The target was sulfhydryl oxidase from Platyhelminthes.

Target sequence: MSGNARGDRSTRQEEEKNLYNPRSPSFCRACVDLSTYKKIKPESRTASPFFLDAKGCPLDKTSLGRATWALLHTMAAYYPITPTKEEMKSMESFINDFANFFPCKYCADDFKKNISIYPPDVRSREAFSGWMCLQHNLVNKKTGKPLFDCSRVMERWRYGWADKSCDLDFQDI

Starting minibinder sequence: MSDVDFSDFSEEELERLRGIVVDVLDGRISKEEFLAKAREMPFDERRALKAIYDFLREKRKRGDSDDSLDELLARQ

Modelled complex:
Amino acid sequence: MSGNARGDRSTRQEEEKNLYNPRSPSFCRACVDLSTYKKIKPESRTASPFFLDAKGCPLDKTSLGRATWALLHTMAAYYPITPTKEEMKSMESFINDFANFFPCKYCADDFKKNISIYPPDVRSREAFSGWMCLQHNLVNKKTGKPLFDCSRVMERWRYGWADKSCDLDFQDI
Amino acid sequence: MSDVDFSDFSEEELERLRGIVVDVLDGRISKEEFLAKAREMPFDERRALKAIYDFLREKRKRGDSDDSLDELLARQ
Repeated sequence: MSGNARGDRSTRQEEEKNLYNPRSPSFCRACVDLSTYKKIKPESRTASPFFLDAKGCPLDKTSLGRATWALLHTMAAYYPITPTKEEMKSMESFINDFANFFPCKYCADDFKKNISIYPPDVRSREAFSGWMCLQHNLVNKKTGKPLFDCSRVMERWRYGWADKSCDLDFQDI
Repeated sequence: MSDVDFSDFSEEELERLRGIVVDVLDGRISKEEFLAKAREMPFDERRALKAIYDFLREKRKRGDSDDSLDELLARQ
């Protein structure tokens, strides 16, 4: 999915619909409305949690890919240990629909091909996390990146590294 | 400083974390046992545990023996 995450400009030439119009496909219930936004000073807008960096520019394919893999891996790391039949069906459907709508046609087509070869394993948290790691490594191999050791996927996305580098400091403990 | 969003946790989950913090502050579990429990938690839970620990430790330093999280949760 994320080997080349730069967005296609032709698919982005359409102007975003009114974020504050509930009938718009781009409606955003969590966004500030336009009148509130216009009152925010430019430096305040660049400090907004909505912006991923100081400028708030659209993501390129690389940044979108990293964000996308982080989301998917985290979803897998927090997927139920023993999912219900409905949860399995829902997650399988989500993965297929996600592949259809990812806004990089080359990336989306590649991901669709990979998931047709290796369908999502939604039987458990462990299976789905391992499957997600497999999918990520298929992309890493194609793009010449090092392969990730999938036995460590839960350390990376749920618990933190075993070497304690993610440990938090409990003062005066 | 903690930017933990406590709305991600149920009351039951928060009470469990509070209990673990109270246990170490009361000396009912060792610091080694506390740290081991923390390492077994998902990272978002561990961040919540740290925020609760920092809050209750500071509350006790000022002589407040009420181990309630009400003030912490109201800051949300």

All structures and shifts in binding described here were computed, and none was measured.

## Design 1: Lys31Arg

Lys31Arg changed a residue in the binder's second helix that rested against Ile173, the target's last residue. Predicted affinity was about the same, so the starting sequence remained the current lead. The arginine could not be placed reliably, though keeping a long, positive side chain may explain the tolerance.

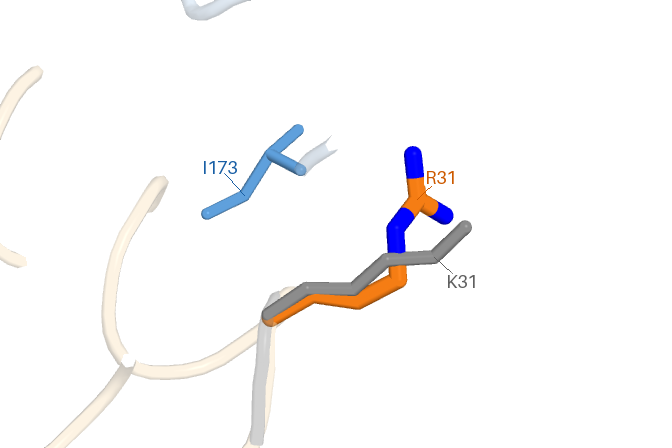
Lys31Arg overlaid on the earlier pose near target Ile173, with the old side chain gray, the new one orange and the target blue. In every panel, a dashed line is a polar contact in that particular model; the description keeps to bonds found in a majority of the models.

## Design 2: Phe43Leu

Phe43, in the binder's third helix, packed against target Cys166 and Leu168 and shared a backbone-to-backbone hydrogen bond with target Arg158. With Phe43Leu, predicted affinity was lower. The new contacts were uncertain, but leucine probably covered this patch less well than a broad aromatic ring.

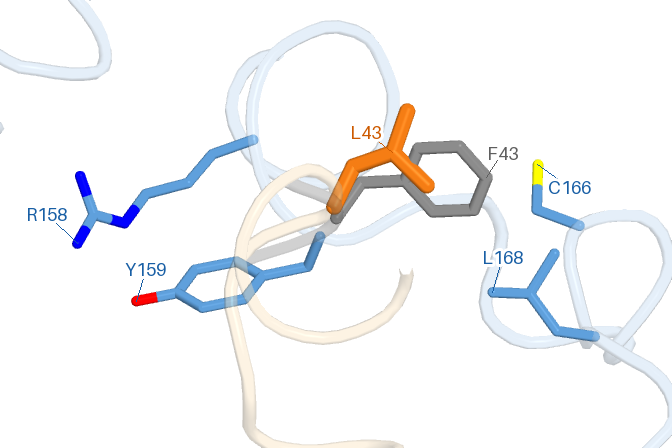
Phe43Leu on the earlier pose, with target Arg158, Tyr159, Cys166 and Leu168.

## Design 3: Arg39Glu + Arg46Ala + Arg47Met

This design replaced three binder arginines. Arg39 formed a salt bridge with target Asp167 while lying against the like-charged target Lys164. Arg46 and Arg47 touched target Leu168, and Arg46 also hydrogen-bonded to the backbone of target Tyr159.

Predicted affinity came out lower, and no dependable pose emerged. Losing the salt bridge or the hydrogen bond may have outweighed any relief of charge repulsion, but no single change could be blamed.

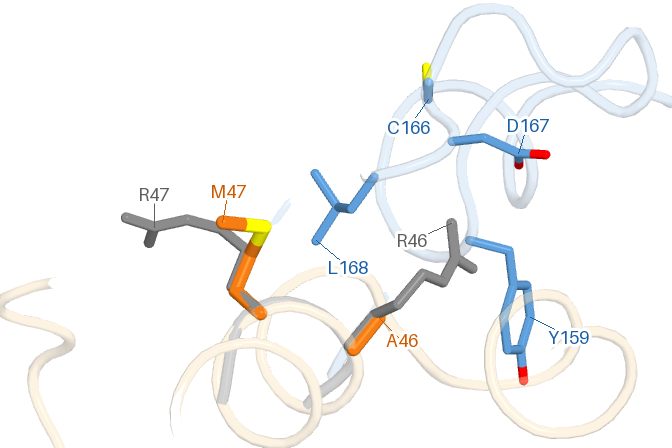
Arg46Ala + Arg47Met on the earlier pose, with target Tyr159, Cys166, Asp167 and Leu168.

## Design 4: Leu49Ile

Leu49Ile reshaped a side chain in the binder's third helix that leaned on target Phe170. The result was lower predicted affinity, with the binding geometry unresolved. Isoleucine has the same volume as leucine but branches closer to the backbone, which may have suited both the helix and the neighboring ring less well.

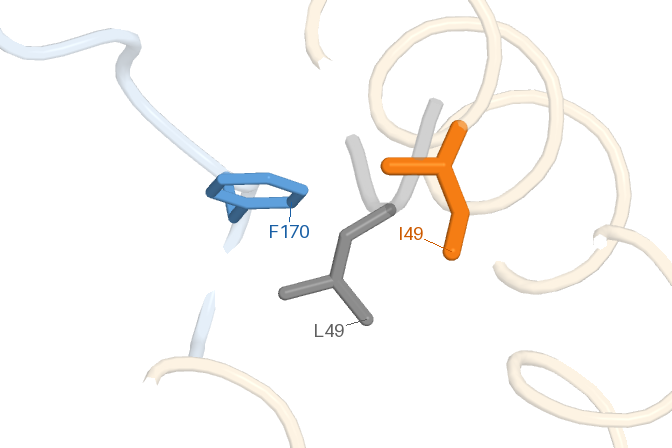
Leu49Ile beside target Phe170.

## Design 5: Lys31Arg + Arg46Tyr + Tyr53Glu

Of the binder residues changed here, Lys31 touched target Ile173, and Arg46 engaged target Tyr159 and Leu168. Tyr53 lay against target Phe170 and Ile173 and hydrogen-bonded to the backbone of target Gln171.

The combination had lower predicted affinity, and its contacts could not be assigned. Since Lys31Arg alone had been neutral, the other changes were the likelier causes. Glutamate, for example, removed an aromatic surface and brought negative charge toward an already acidic stretch of the target.

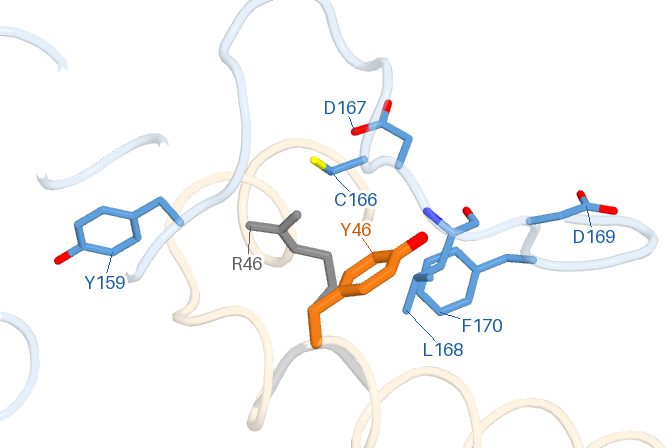
Arg46Tyr on the earlier pose, with target Tyr159 and Cys166 through Phe170.

## Design 6: Asp44Glu

Asp44, early in the binder's third helix, both touched and hydrogen-bonded to target Tyr78. Asp44Glu kept the charge and added one methylene group. Predicted affinity was lower than for the current lead. The pose was uncertain, but the extra length may have moved the carboxylate out of hydrogen-bonding position.

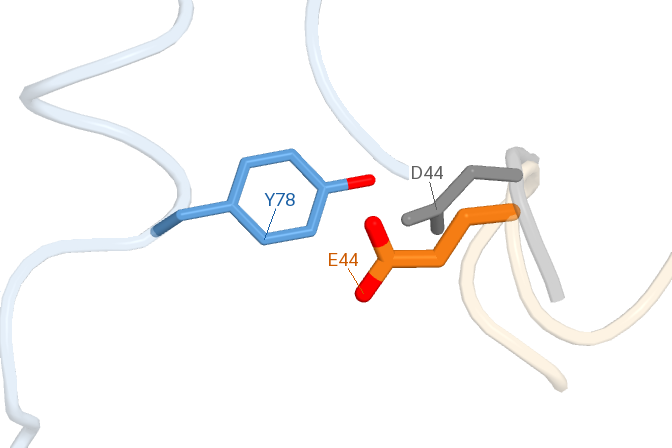
Asp44Glu beside target Tyr78.

## Design 7: Tyr53Trp

Tyr53Trp enlarged the binder ring that contacted target Phe170 and Ile173 and hydrogen-bonded to the backbone of target Gln171. Predicted affinity hardly moved, and the change was not kept. Tryptophan made the same contacts, suggesting that either aromatic side chain, each with a hydrogen-bond donor, could fill this role.

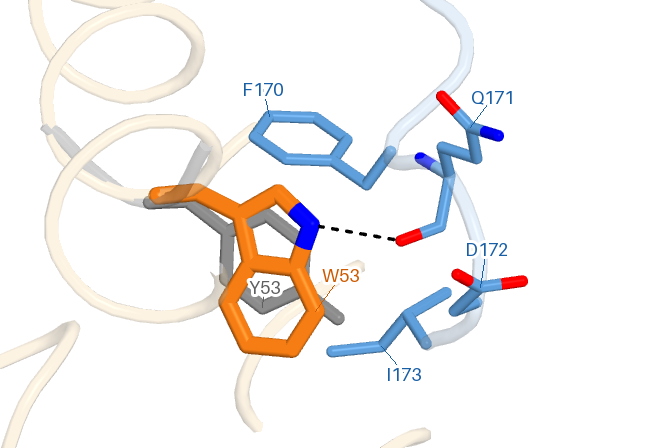
Tyr53Trp with target Phe170 through Ile173, the old binder overlaid on the new pose.

## Design 8: Phe34Ala

In the binder's second helix, Phe34 pressed against target Phe170 and Ile173. Phe34Ala cut it back to a methyl group and gave lower predicted affinity. No trustworthy pose was obtained, but so small a residue plausibly left a gap beside these hydrophobic target side chains.

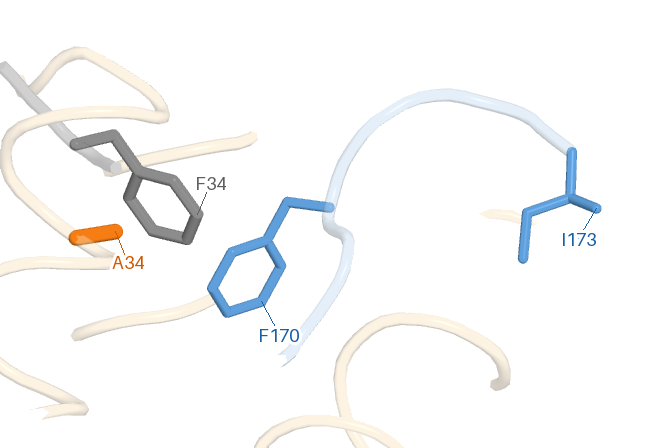
Phe34Ala with target Phe170 and Ile173.

## Design 9: Arg57Met

Arg57Met removed the charge from a residue in the binder's third helix that lay along target Gln171 and Asp172, forming a salt bridge with the latter. Predicted affinity was essentially unchanged, so the current lead stood. Methionine's contacts were unclear, but the result suggested that this salt bridge added little, as is common for charge pairs exposed to water.

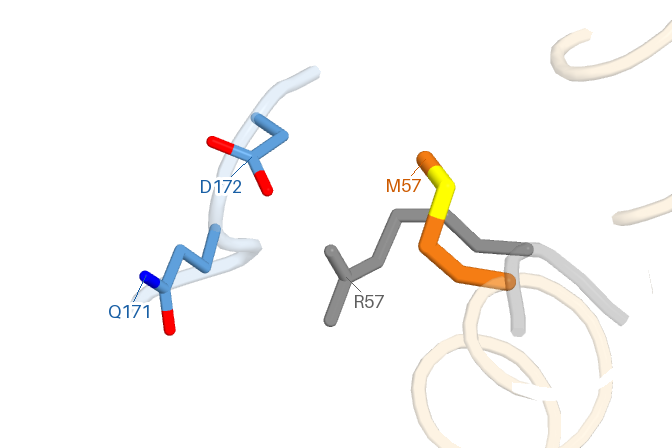
Arg57Met with target Gln171 and Asp172.

## Design 10: Asp44Met

Asp44Met put a flexible, nonpolar side chain in place of the binder aspartate that touched and hydrogen-bonded to target Tyr78. Predicted affinity was higher, and this design became the current lead.

Met44 packed against the same tyrosine and hydrogen-bonded to it through the binder's backbone, so a polar link survived without the carboxylate. Methionine often sits well against aromatic rings. Because the similarly long glutamate had fared poorly, nonpolar character probably mattered more than reach alone.

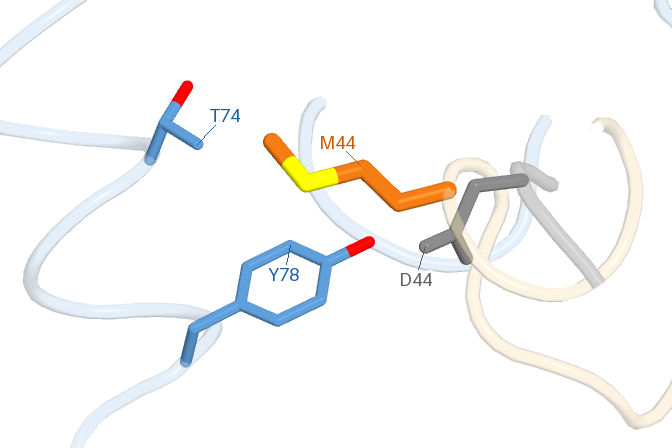
Asp44Met with target Thr74 and Tyr78.

## Design 11: Phe43Leu

Phe43Leu was next made alongside Met44. In the current lead, binder Phe43 contacted target Cys166 and Leu168, while its backbone hydrogen-bonded to target Tyr78 and Arg158. Once again, predicted affinity was lower and the pose unreliable. The neighboring methionine apparently had not relieved the need for a large ring.

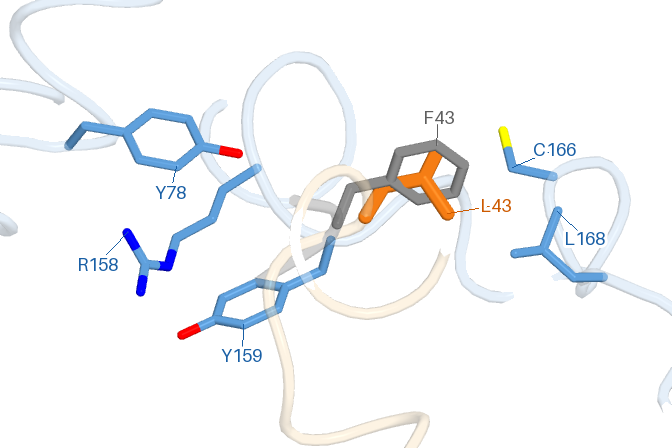
Phe43Leu with target Tyr78, Arg158, Tyr159, Cys166 and Leu168.

## Design 12: Phe43Trp

Phe43Trp placed a larger ring where binder Phe43 had met target Cys166 and Leu168. Predicted affinity stayed level, and the current lead was retained. Trp43 preserved that packing and the backbone hydrogen bonds, and binder Arg47 picked up a contact with target Leu168. The site seemed to accept extra aromatic bulk without rewarding it.

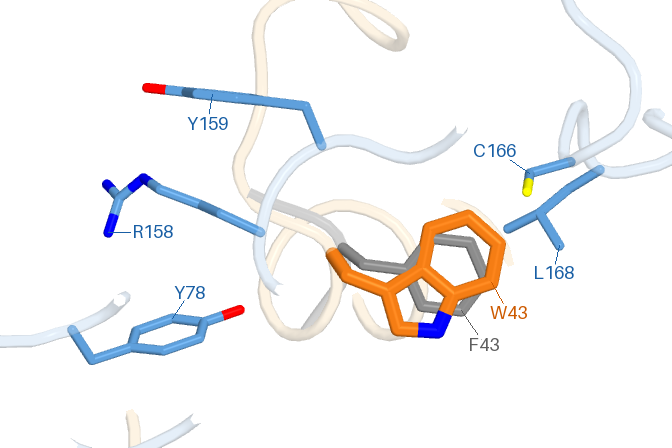
Phe43Trp with target Tyr78, Arg158, Tyr159, Cys166 and Leu168.

## Design 13: Ala38Gly + Phe43Leu

This pair trimmed binder Ala38, which touched target Phe170 from the second helix, and binder Phe43, which covered target Cys166 and Leu168. Lower predicted affinity followed, without a well-defined pose. Glycine could have loosened the helix and removed a small contact, but Phe43Leu was already unfavorable alone, so glycine's share remained unknown.

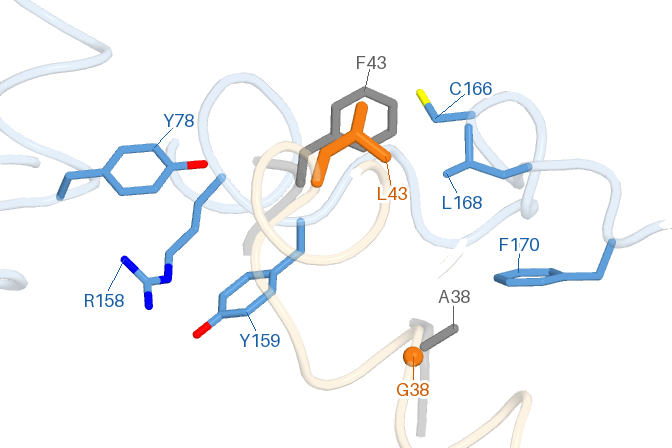
Ala38Gly + Phe43Leu with target residues including Cys166, Leu168 and Phe170.

## Design 14: Met44Ser

Met44Ser substituted a short, polar side chain for the binder methionine lying against target Tyr78. Relative to the current lead, predicted affinity was lower. Serine's contacts could not be established. Its backbone could in principle have made the same hydrogen bond, so lost nonpolar packing was the likelier explanation.

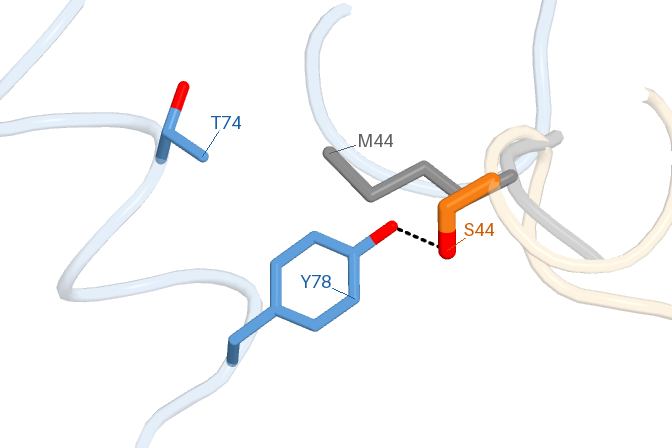
Met44Ser with target Thr74 and Tyr78.

## Design 15: Leu25Phe

Leu25Phe altered a position in the binder's first helix that had no persistent contact with the target. Predicted affinity was higher, and Phe25 joined Met44 in the current lead.

The phenylalanine made no lasting target contact either, and binder Arg57 stopped packing against target Asp172. The contacts therefore did not explain the gain, though altered packing within the binder was one possibility.

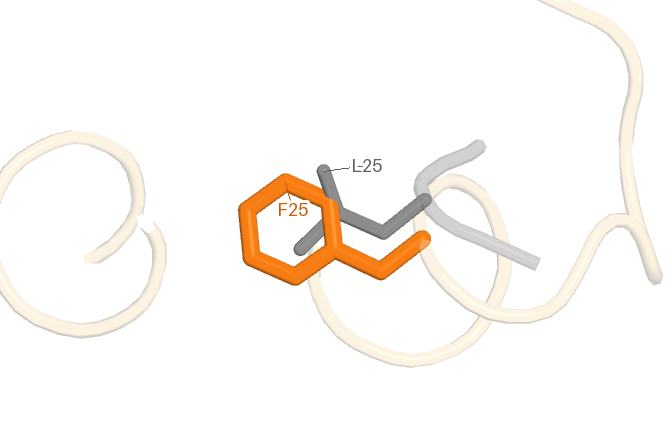
Leu25Phe, with no target residue near enough to be drawn.

## Design 16: Phe34Met + Leu35Tyr

These changes involved neighbors in the binder's second helix. Both old residues touched target Phe170, and Phe34 also reached target Ile173. Together the changes gave higher predicted affinity, and both were carried forward.

Met34 stayed against target Phe170, while Tyr35 packed against target Asp167 and Phe170 and hydrogen-bonded to the latter's backbone. Nearby contacts shifted too. Binder Phe25 now met target Ile173, which binder Val24 and Lys31 no longer touched. Lys31 gained packing and a hydrogen bond to the backbone at target Phe170, while binder Ala38 lost its contact there.

Methionine may have preserved hydrophobic bulk that alanine could not, while tyrosine's hydroxyl offered a bond unavailable to leucine. Neither change was tested alone.

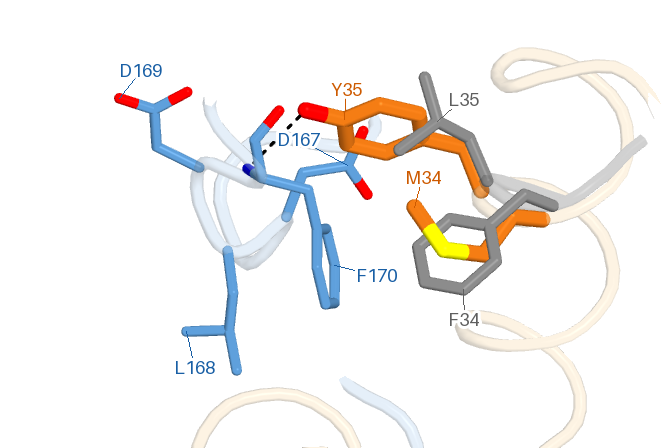
Phe34Met + Leu35Tyr with target Asp167 through Phe170, the old binder overlaid on the new pose.

## Design 17: Lys31Arg + Phe43Trp + Leu49Phe

Before these changes, binder Lys31 touched target Phe170, hydrogen-bonded to its backbone and formed a salt bridge with target Asp172. Binder Phe43 sat against target Cys166 and Leu168, and binder Leu49 against target Phe170. Predicted affinity was higher with all three replaced, making this the current lead.

Arg31 kept the hydrogen bond and salt bridge, but its packing moved to target Asp172. Trp43 and Phe49 retained their predecessors' partners. Binder Ala38 regained target Phe170, and binder Tyr35 lost contact with target Asp167.

Larger rings may have filled the interface more snugly. Lys31Arg and Phe43Trp had each been neutral alone, but in earlier backgrounds, so the gain could not be assigned to Leu49Phe.

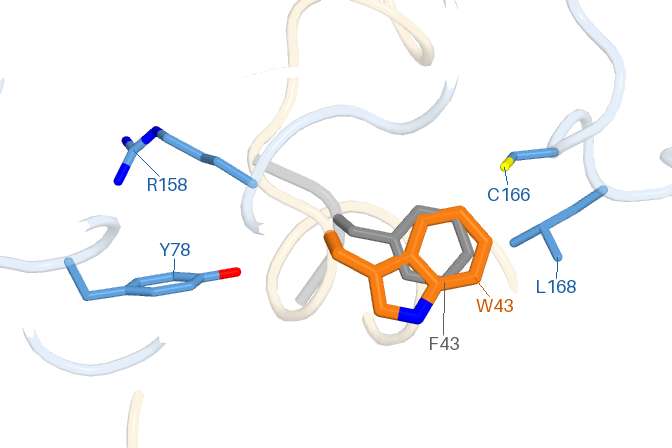
Phe43Trp with target Tyr78, Arg158, Cys166 and Leu168.

## The final design and what the predictions favored

Design 17 was the best overall, with a confidently modelled interface and far higher predicted affinity than the starting minibinder. It carried Leu25Phe + Lys31Arg + Phe34Met + Leu35Tyr + Phe43Trp + Asp44Met + Leu49Phe.

Final sequence: MSDVDFSDFSEEELERLRGIVVDVFDGRISREEMYAKAREMPWMERRAFKAIYDFLREKRKRGDSDDSLDELLARQ

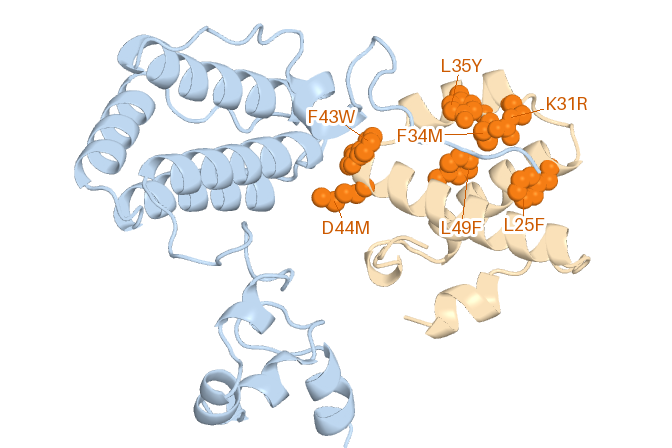
The final complex, with the target pale blue, the binder pale orange and side chains that differ from the start as orange spheres.

The predictions favored a binder that surrounded target Phe170 with hydrophobic side chains, here Met34, Tyr35, Ala38, Phe49 and Tyr53, with Phe25 covering target Ile173. The backbone of the same target tail was held by hydrogen bonds from binder Arg31, Tyr35, Lys50, Tyr53 and Arg57. Binder Arg31 and Arg39 paired with target Asp172 and Asp167, respectively, whereas the charge at binder position 57 appeared dispensable in the starting design.

At the neighboring patch, the predictions favored phenylalanine or tryptophan at binder position 43 against target Cys166 and Leu168, and methionine at binder position 44 against target Tyr78. Binder Arg46 bridged target Tyr159 and Leu168, and both combinations that replaced it had lower predicted affinity, although neither isolated its role.

The binder residues to avoid, on these predictions, were alanine at 34, leucine at 43, acidic residues or serine at 44, and isoleucine at 49. Overall, the modelled target preferred ample nonpolar surface against its hydrophobic side chains, with hydrogen-bond donors along the backbone of its tail.